Q: What is the target, and where does the binder sit?

A: It is a toxin from Methylopila, possibly one domain of it. A nanobody covers a mostly helical surface of hydrophobic and acidic residues. All structures and binding changes here are computed, with none confirmed by measurement.

Q: These are the starting sequences, numbered sequentially along each chain rather than by an antibody scheme.

Target: MAYRTTAAAKADLFALFRYGVENFGVAKADAYFSDLLDALDLVSDAPGVGVARPELDPPCRVLFHRLHAIYYGVESDGGVLILRVLHATRDWRRHL

Nanobody: QVQLQESGGGLVQAGGSLRLSCAASGSLSSFFSVGWYRQAPGKLRELVAAIYFGGFTRYADSVKGRFTISRDNAKNTVYLQMNSLKAEDTAVYYCNARPFTRRSGSEYWGQGTQVTVSS

Predicted complex (target, then binder):
Amino acid sequence: MAYRTTAAAKADLFALFRYGVENFGVAKADAYFSDLLDALDLVSDAPGVGVARPELDPPCRVLFHRLHAIYYGVESDGGVLILRVLHATRDWRRHL
Amino acid sequence: QVQLQESGGGLVQAGGSLRLSCAASGSLSSFFSVGWYRQAPGKLRELVAAIYFGGFTRYADSVKGRFTISRDNAKNTVYLQMNSLKAEDTAVYYCNARPFTRRSGSEYWGQGTQVTVSS
């Protein structure tokens, strides 16, 4: 089942790609972004791969892939909703 | 299901210009990138130009300075302006769109439009 994204997650993805283009050029940004989209597909295929974070609001699962944290929920029908895609709290995004 | 329809191909003399159009049946905002590939007989399909969400662009070295990719979101259409055409630009040009979610087919392709550059 394919995943869906919230408006906030879409904005996260746009900001991440823009940062990559501005700092590393469009070719590297495309490659990195495509790899991240593959991770979103993995989450859709195997929603249990992330760590449950029931204490968060909303309660969700989190998968760290490379230098990003993917926050997602699993819907009652088994579908995945990507809530946020945030860089890790390290400086990796400054040095990509 | 997204459909892509190319138009604007044809026969043109070297040094001339053509503008290709790729009309999408859905919103361009659903795509991470939309671009143009070309394939000459007996060769692999190669990237010509791409436009990404946010308006960033990429060009093959062989077309930089001669080709310009652009989009019109209101018309859900991506254009390739091809100037200073050369014989080596002769190929079938394909529109390609890559959606953000890629599970059910990571890319969409148009049927292709022939561009032939004569001397």
């Amino acid at each position: 089942m394919a995943y869906r994204t919230t408006a906030a997650a879409k904005a996260d993805l746009f900001a991440l790609f823009r940062y990559g283009v501005e700092n590393f050029g469009v070719a590297k940004a495309d490659a990195y972004f495509s790899d991240l989209l593959d991770a979103l597909d993995l989450v859709s295929d195997a929603p249990g791969v992330g760590v449950a974070r029931p204490e968060l609001d909303p309660p969700c699962r989190v998968l760290f892939h490379r230098l990003h944290a993917i926050y997602y929920g699993v819907e009652s029908d088994g579908g995945v909703l990507i809530l946020r895609v945030l860089h890790a709290t390290r400086d990796w995004r400054r040095h990509l | 299901q997204v459909q892509l329809q190319e138009s604007g191909g044809g026969l043109v003399q070297a040094g001339g210009s053509l503008r290709l159009s790729c009309a999408a049946s859905g919103s361009l905002s659903s795509f991470f990138s939309v671009g143009w590939y070309r394939q000459a007989p007996g060769k692999l399909r190669e990237l010509v130009a791409a436009i990404y969400f946010g308006g960033f662009t990429r060009y093959a070295d062989s077309v930089k300075g001669r080709f310009t990719i652009s989009r019109d979101n209101a018309k859900n259409t991506v254009y390739l302006q091809m100037n200073s055409l050369k014989a080596e630009d002769t190929a079938v040009y394909y529109c390609n769109a890559r959606p953000f979610t890629r599970r059910s087919g990571s890319e969409y392709w148009g049927q292709g439009t022939q561009v032939t550059v004569s001397s």

Each mutant is built on, and compared with, the best design so far, the incumbent. First comes F32Y+T101S. The binder's Phe32, in CDR1, rests against target Phe17, Asp30, Phe33 and Leu37, and its Thr101, in CDR3, against target Tyr3. Is this mutant likely to be stickier?

A: Yes, likely stickier, and it becomes the incumbent. Tyr32 keeps the hydrophobic contacts and hydrogen-bonds to target Asp30 and Ser34, while Ser101 has no steady partner. A ring with a polar tip plausibly suits this mixed surface, though neither replacement is tested alone.

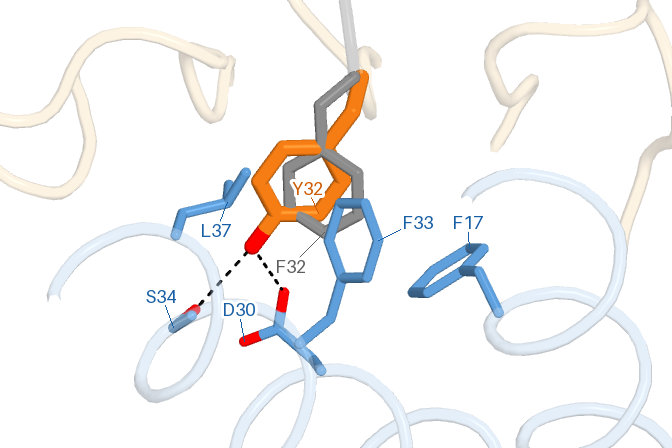
F32Y by target Phe17, Asp30, Phe33, Ser34 and Leu37, with the old side chain gray, the new orange and the target blue. Throughout, dashed lines are the polar contacts of just the one model drawn; the text goes by what most predictions agree on, which may be fewer bonds.

Q: The binder's Gly54, in CDR2, grazes target Phe14, and its Ser104 has no steady contact. Would G54W+S104D disrupt binding?

A: Yes, predicted binding is badly disrupted, with no reliable pose. Aspartate may be repelled by this acidic site, but its effect cannot be separated from the tryptophan's.

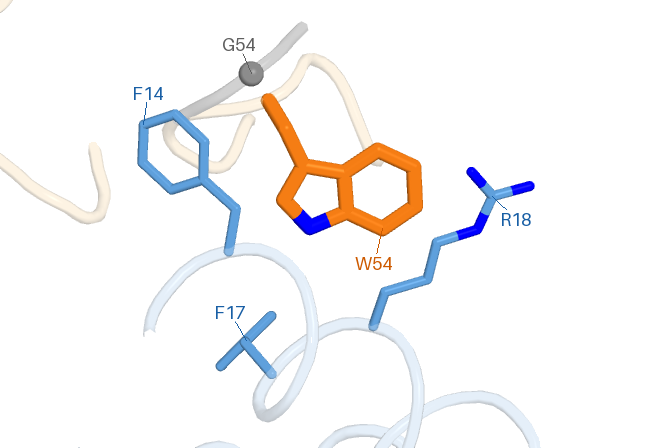
G54W by target Phe14, Phe17 and Arg18.

Q: L28I+G54W pairs that tryptophan with a replacement at the binder's Leu28, which lacks a steady contact. Does it lose or gain affinity?

A: It loses much of its predicted affinity. Ile28 finds no partner. Trp54 reaches target Phe17, while the binder's Phe53 leaves target Leu13 and Phe17, and Tyr32 loses its bond to target Ser34. The neighboring rings may compete, but that need not explain the loss.

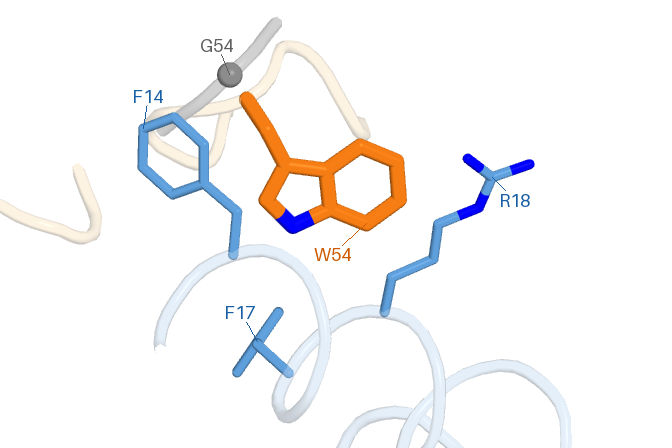
G54W near target Phe14, Phe17 and Arg18.

Q: G54W+R102K changes the same glycine and the binder's Arg102, which lies against target Ser34 and Leu37 and forms a salt bridge with Asp38. Is it likely to be stickier?

A: No, likely far less sticky. No dependable pose emerges, so there are no contacts to explain why.

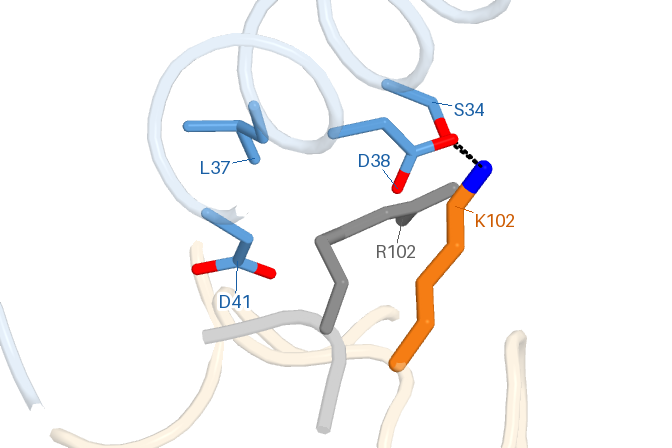
R102K by target Ser34, Leu37, Asp38 and Asp41.

Q: F31L+R102K combines that lysine with a replacement at the binder's Phe31, which has no steady contact. Would it disrupt binding?

A: No, it enhances predicted binding, and both replacements carry forward. Lys102 keeps the salt bridge to target Asp38 and adds a backbone hydrogen bond to Asp41, and the binder's Tyr52 bonds to target Asp30. Lysine preserves the charge this acidic stretch seems to favor. Leu31 has no partner but could help indirectly.

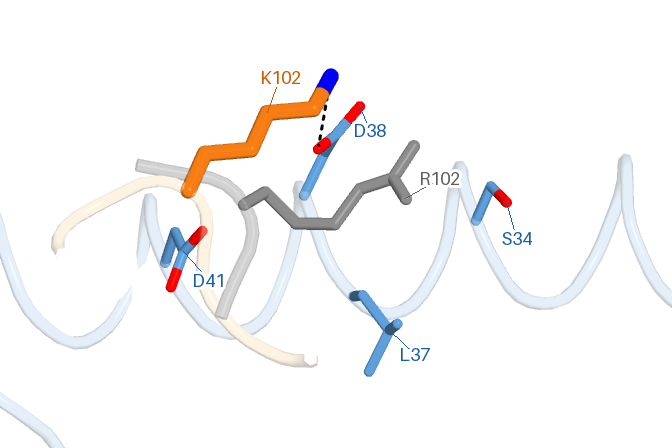
R102K near target Ser34, Leu37, Asp38 and Asp41.

Q: The binder's Arg58, in CDR2, touches target Val26 and Ala27 and bridges to Asp30. Its Ser101 now hydrogen-bonds to target Asp41. Does R58M+S101N lose or gain affinity?

A: It loses predicted affinity. Met58 keeps only target Val26, and Asn101 just brushes target Ala2 and Tyr3. Giving up two polar links to aspartates probably accounts for it.

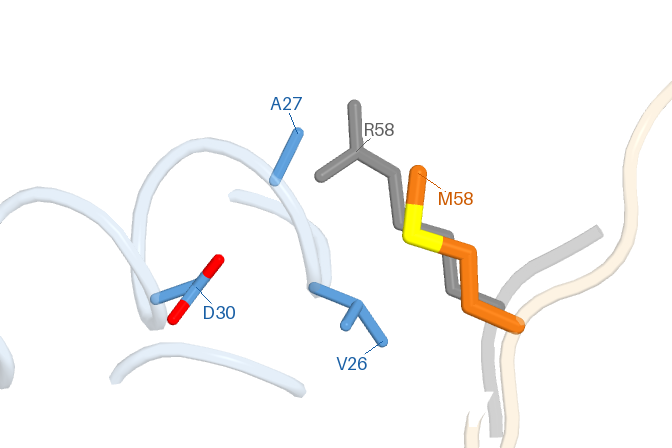
R58M by target Val26, Ala27 and Asp30.

Q: The binder's Tyr52 lies against target Phe17 and Val26 and bonds to Asp30, while its Phe53 meets target Phe14, Phe17 and Phe33. Is Y52R+F53N likely to be stickier?

A: No, likely far less sticky, and the pose is uncertain. Two rings give way to polar side chains, which presumably cover the target's phenylalanines poorly.

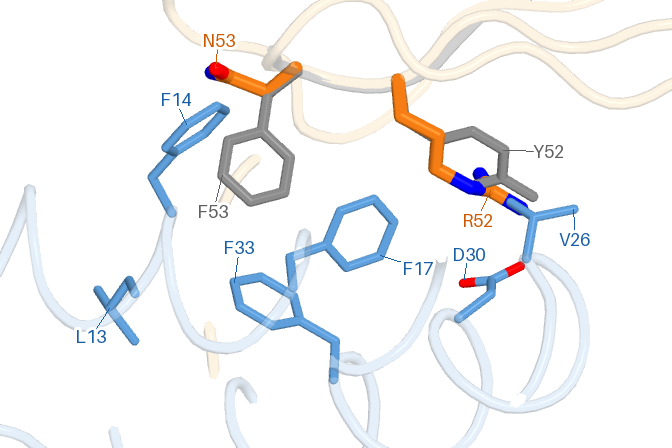
Y52R+F53N overlaid on the earlier pose, by target Phe14, Phe17, Val26, Asp30 and Phe33.

Q: The binder's Tyr32 hydrogen-bonds to target Asp30, and its Arg98, in CDR3, forms a salt bridge there. Would Y32F+R98S disrupt binding?

A: Yes, severely in the prediction, which yields no trustworthy pose. The hydroxyl and the positive charge vanish together, possibly leaving target Asp30 short of partners.

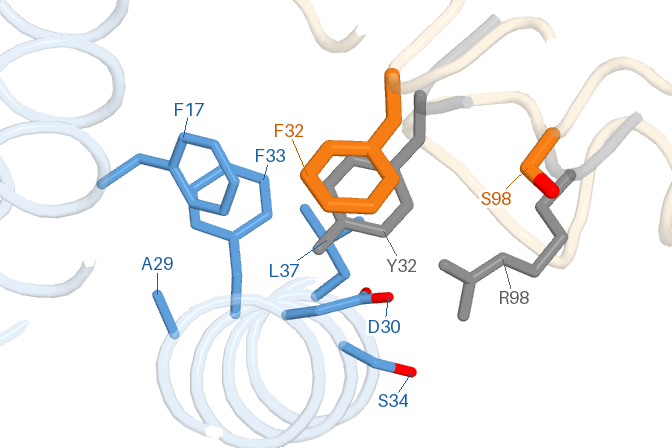
Y32F+R98S by target Phe17, Asp30, Phe33, Ser34 and Leu37.

Q: The binder's Thr57 skims target Val26, and its Phe100 rests on target Phe33 and Leu37. Does T57F+F100V lose or gain affinity?

A: It loses predicted affinity heavily, with no settled pose. Valine may be too short to cover that patch, or a ring at 57 may crowd CDR2.

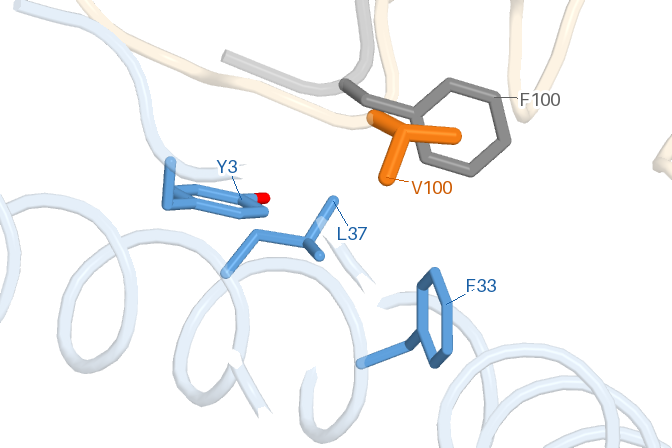
F100V by target Tyr3, Phe33 and Leu37.

Q: In Y52F+R98G, both original binder residues make polar links to target Asp30. Is it likely to be stickier?

A: No, likely much less sticky. Phe52 still touches target Phe17, Val26 and Asp30 but cannot hydrogen-bond, and Gly98 has no steady contact. The ring contacts survive, which suggests the polar links matter.

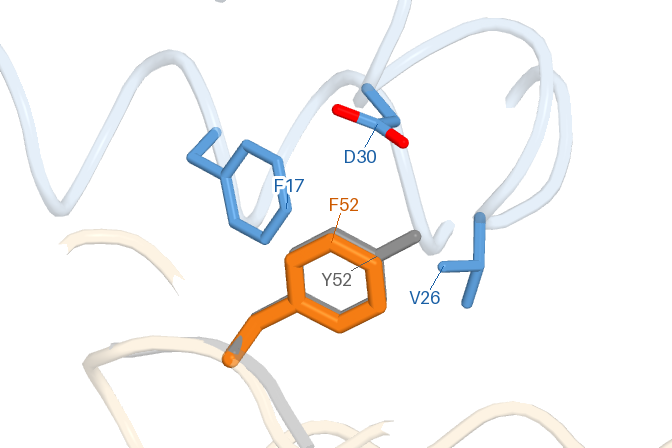
Y52F by target Phe17, Val26 and Asp30.

Q: The binder's Arg58 bridges to target Asp30, and its Lys102 engages target Asp38 and Asp41. Would R58I+K102R disrupt binding?

A: Yes, predicted binding weakens. Arg102 keeps both links and adds target Leu37, but Ile58 touches only target Val26. The binder's Tyr52 and Ser101 also lose their hydrogen bonds. The missing charge at 58 is a plausible cause.

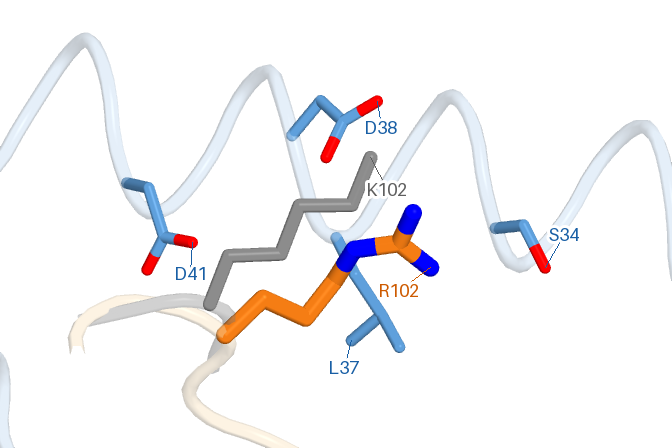
K102R by target Ser34, Leu37, Asp38 and Asp41.

Q: G54Y+R58N replaces the binder's glycine beside target Phe14 and its arginine at target Asp30. Does it lose or gain affinity?

A: It loses predicted affinity. Tyr54 settles against target Phe14 and bonds to the backbone of Lys10, but Asn58 retains only target Val26. All three mutants lacking Arg58 fall behind, pointing to its salt bridge, although each carries another replacement.

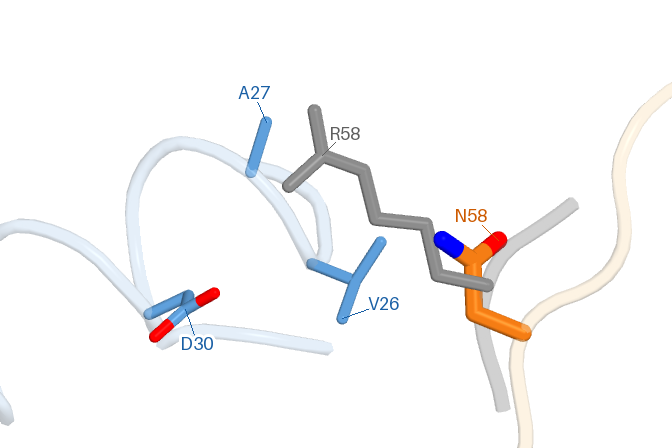
R58N by target Val26, Ala27 and Asp30.

Q: The binder's Gly54 still only grazes target Phe14, and its Ser106 has no steady partner. Is G54W+S106G likely to be stickier?

A: Yes, likely stickier, and it becomes the incumbent. Trp54 spreads over target Phe14, Phe17 and Phe33, taking over from the binder's Phe53, while Gly106 makes no steady contact. The broad ring may fit that aromatic cluster well. Since three earlier G54W mutants fare badly, any benefit seems to depend on the surrounding sequence.

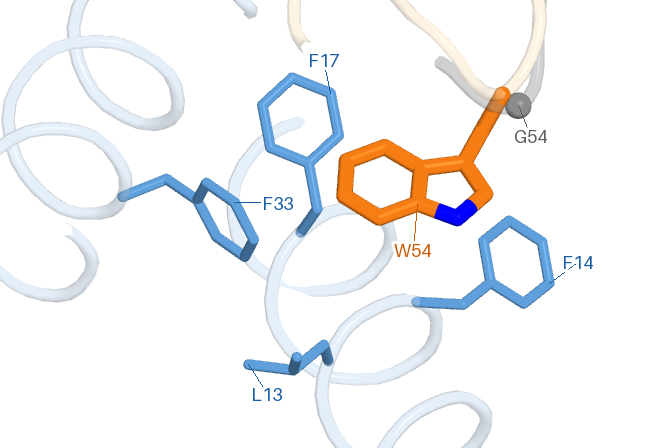
G54W by target Leu13, Phe14, Phe17 and Phe33.

Q: The binder's Tyr32 touches target Phe17, Asp30, Phe33 and Leu37, and its Phe56 touches target Phe14, Phe17, Arg18 and Val21. Would Y32N+F56Y disrupt binding?

A: Yes, predicted binding drops sharply, with no credible pose. Asparagine probably cannot replace the ring's hydrophobic surface, and the added hydroxyl at 56 may also contribute.

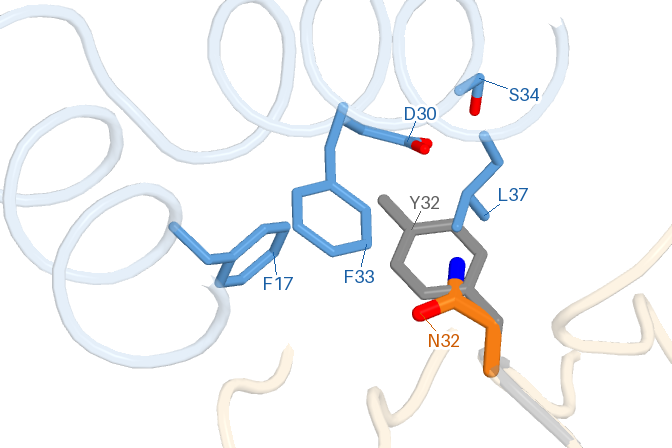
Y32N overlaid on the earlier pose, by target Phe17, Asp30, Phe33, Ser34 and Leu37.

Q: Y32F+W54G restores two starting residues where the binder bonds to target Asp30 and covers the target's phenylalanines. Does it lose or gain affinity?

A: It loses a great deal of predicted affinity. Phe32 lacks the hydrogen bond and leaves target Leu37, and Gly54 hardly reaches target Phe14, though the binder's Phe53 returns there. Both losses probably contribute.

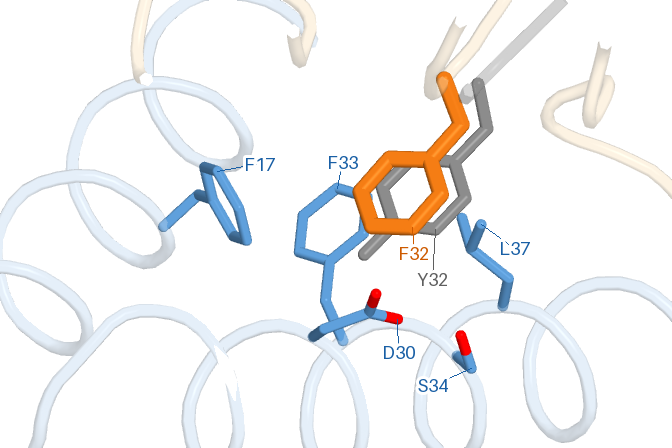
Y32F by target Phe17, Asp30, Phe33, Ser34 and Leu37.

Q: The binder's Tyr52 touches target Phe17 and Val26 and bonds to Asp30, and its Phe100 now rests on target Leu37 alone. Is Y52I+F100M likely to be stickier?

A: No, likely far less sticky. Met100 keeps target Leu37, but Ile52 loses target Val26 and the hydrogen bond. As with Phe52, the missing hydroxyl is a reasonable suspect.

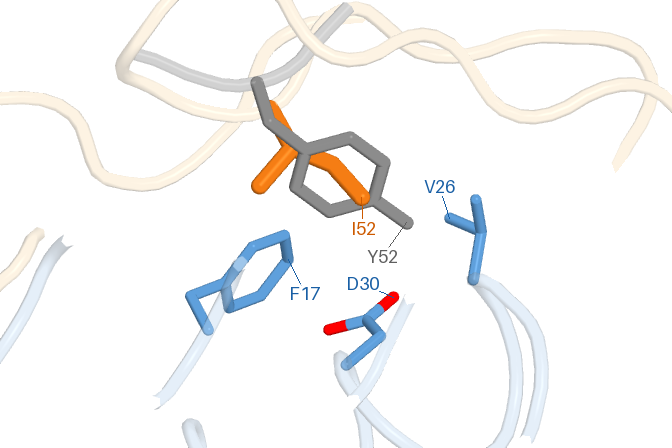
Y52I by target Phe17, Val26 and Asp30.

Q: Y32H+F56Q replaces two binder rings that both touch target Phe17. Would it disrupt binding?

A: Yes, predicted binding is greatly weakened, and the pose is unresolved. Histidine is shorter than tyrosine and glutamine is polar, so hydrophobic coverage probably suffers.

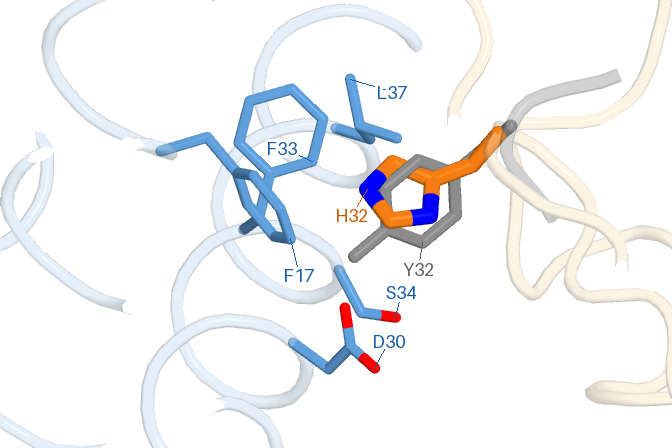
Y32H by target Phe17, Asp30, Phe33, Ser34 and Leu37.

Q: Y32L+T57P changes the binder's tyrosine bonded to target Asp30 and its threonine skimming target Val26. Does it lose or gain affinity?

A: It loses much predicted affinity, with no convincing pose. Leucine cannot donate the hydrogen bond, and proline may distort CDR2, so either could be responsible.

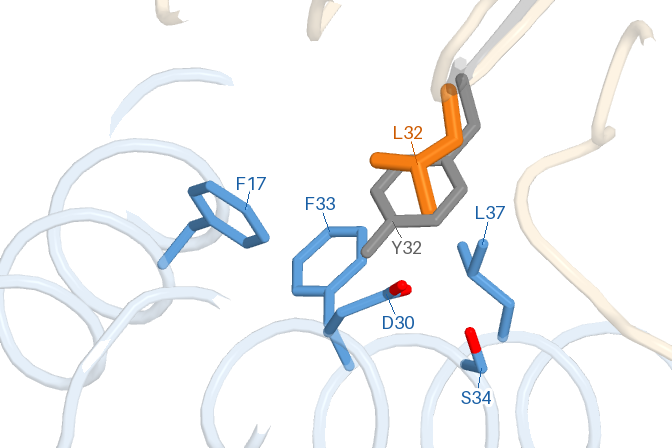
Y32L overlaid on the earlier pose, by target Phe17, Asp30, Phe33, Ser34 and Leu37.

Q: Which design is best overall?

A: The one carrying F31L+F32Y+G54W+T101S+R102K+S106G. It is predicted to bind far better than the start, with a confidently modelled interface.

Final nanobody: QVQLQESGGGLVQAGGSLRLSCAASGSLSSLYSVGWYRQAPGKLRELVAAIYFWGFTRYADSVKGRFTISRDNAKNTVYLQMNSLKAEDTAVYYCNARPFSKRSGGEYWGQGTQVTVSS

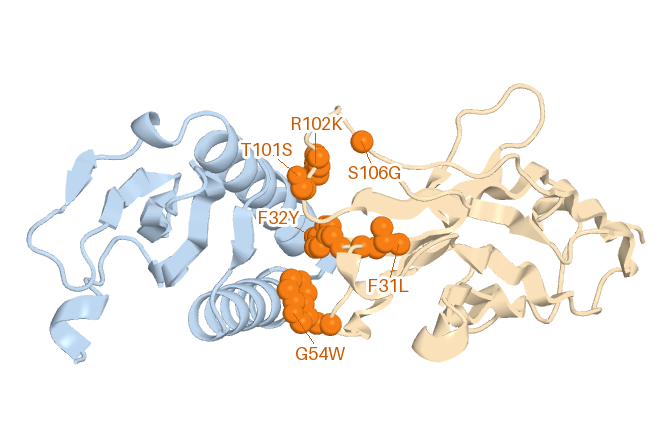
The final complex, with the target pale blue, the binder pale orange and side chains that differ from the start as orange spheres.

Q: What does this target want from a binder?

A: The predictions favor aromatic cover for its hydrophobic patch. The binder's Tyr32, Trp54 and Phe56 share target Phe14, Phe17 and Phe33, and its Phe100 covers target Leu37. Tryptophan at 54 appears to suit only some sequence backgrounds.

They also favor surrounding target Asp30 with hydroxyls from the binder's Tyr32 and Tyr52 and positive charges from its Arg58 and Arg98. In CDR3, Lys102 and Arg103 pair with target Asp38 and Asp45, and Ser101 bonds to target Asp41.

Because replacements come in pairs, individual roles remain inferences. Still, the predictions argue against trading the contacting rings for small or polar side chains, removing either tyrosine hydroxyl, neutralizing positions 58 or 98, and, more tentatively, adding negative charge to CDR3.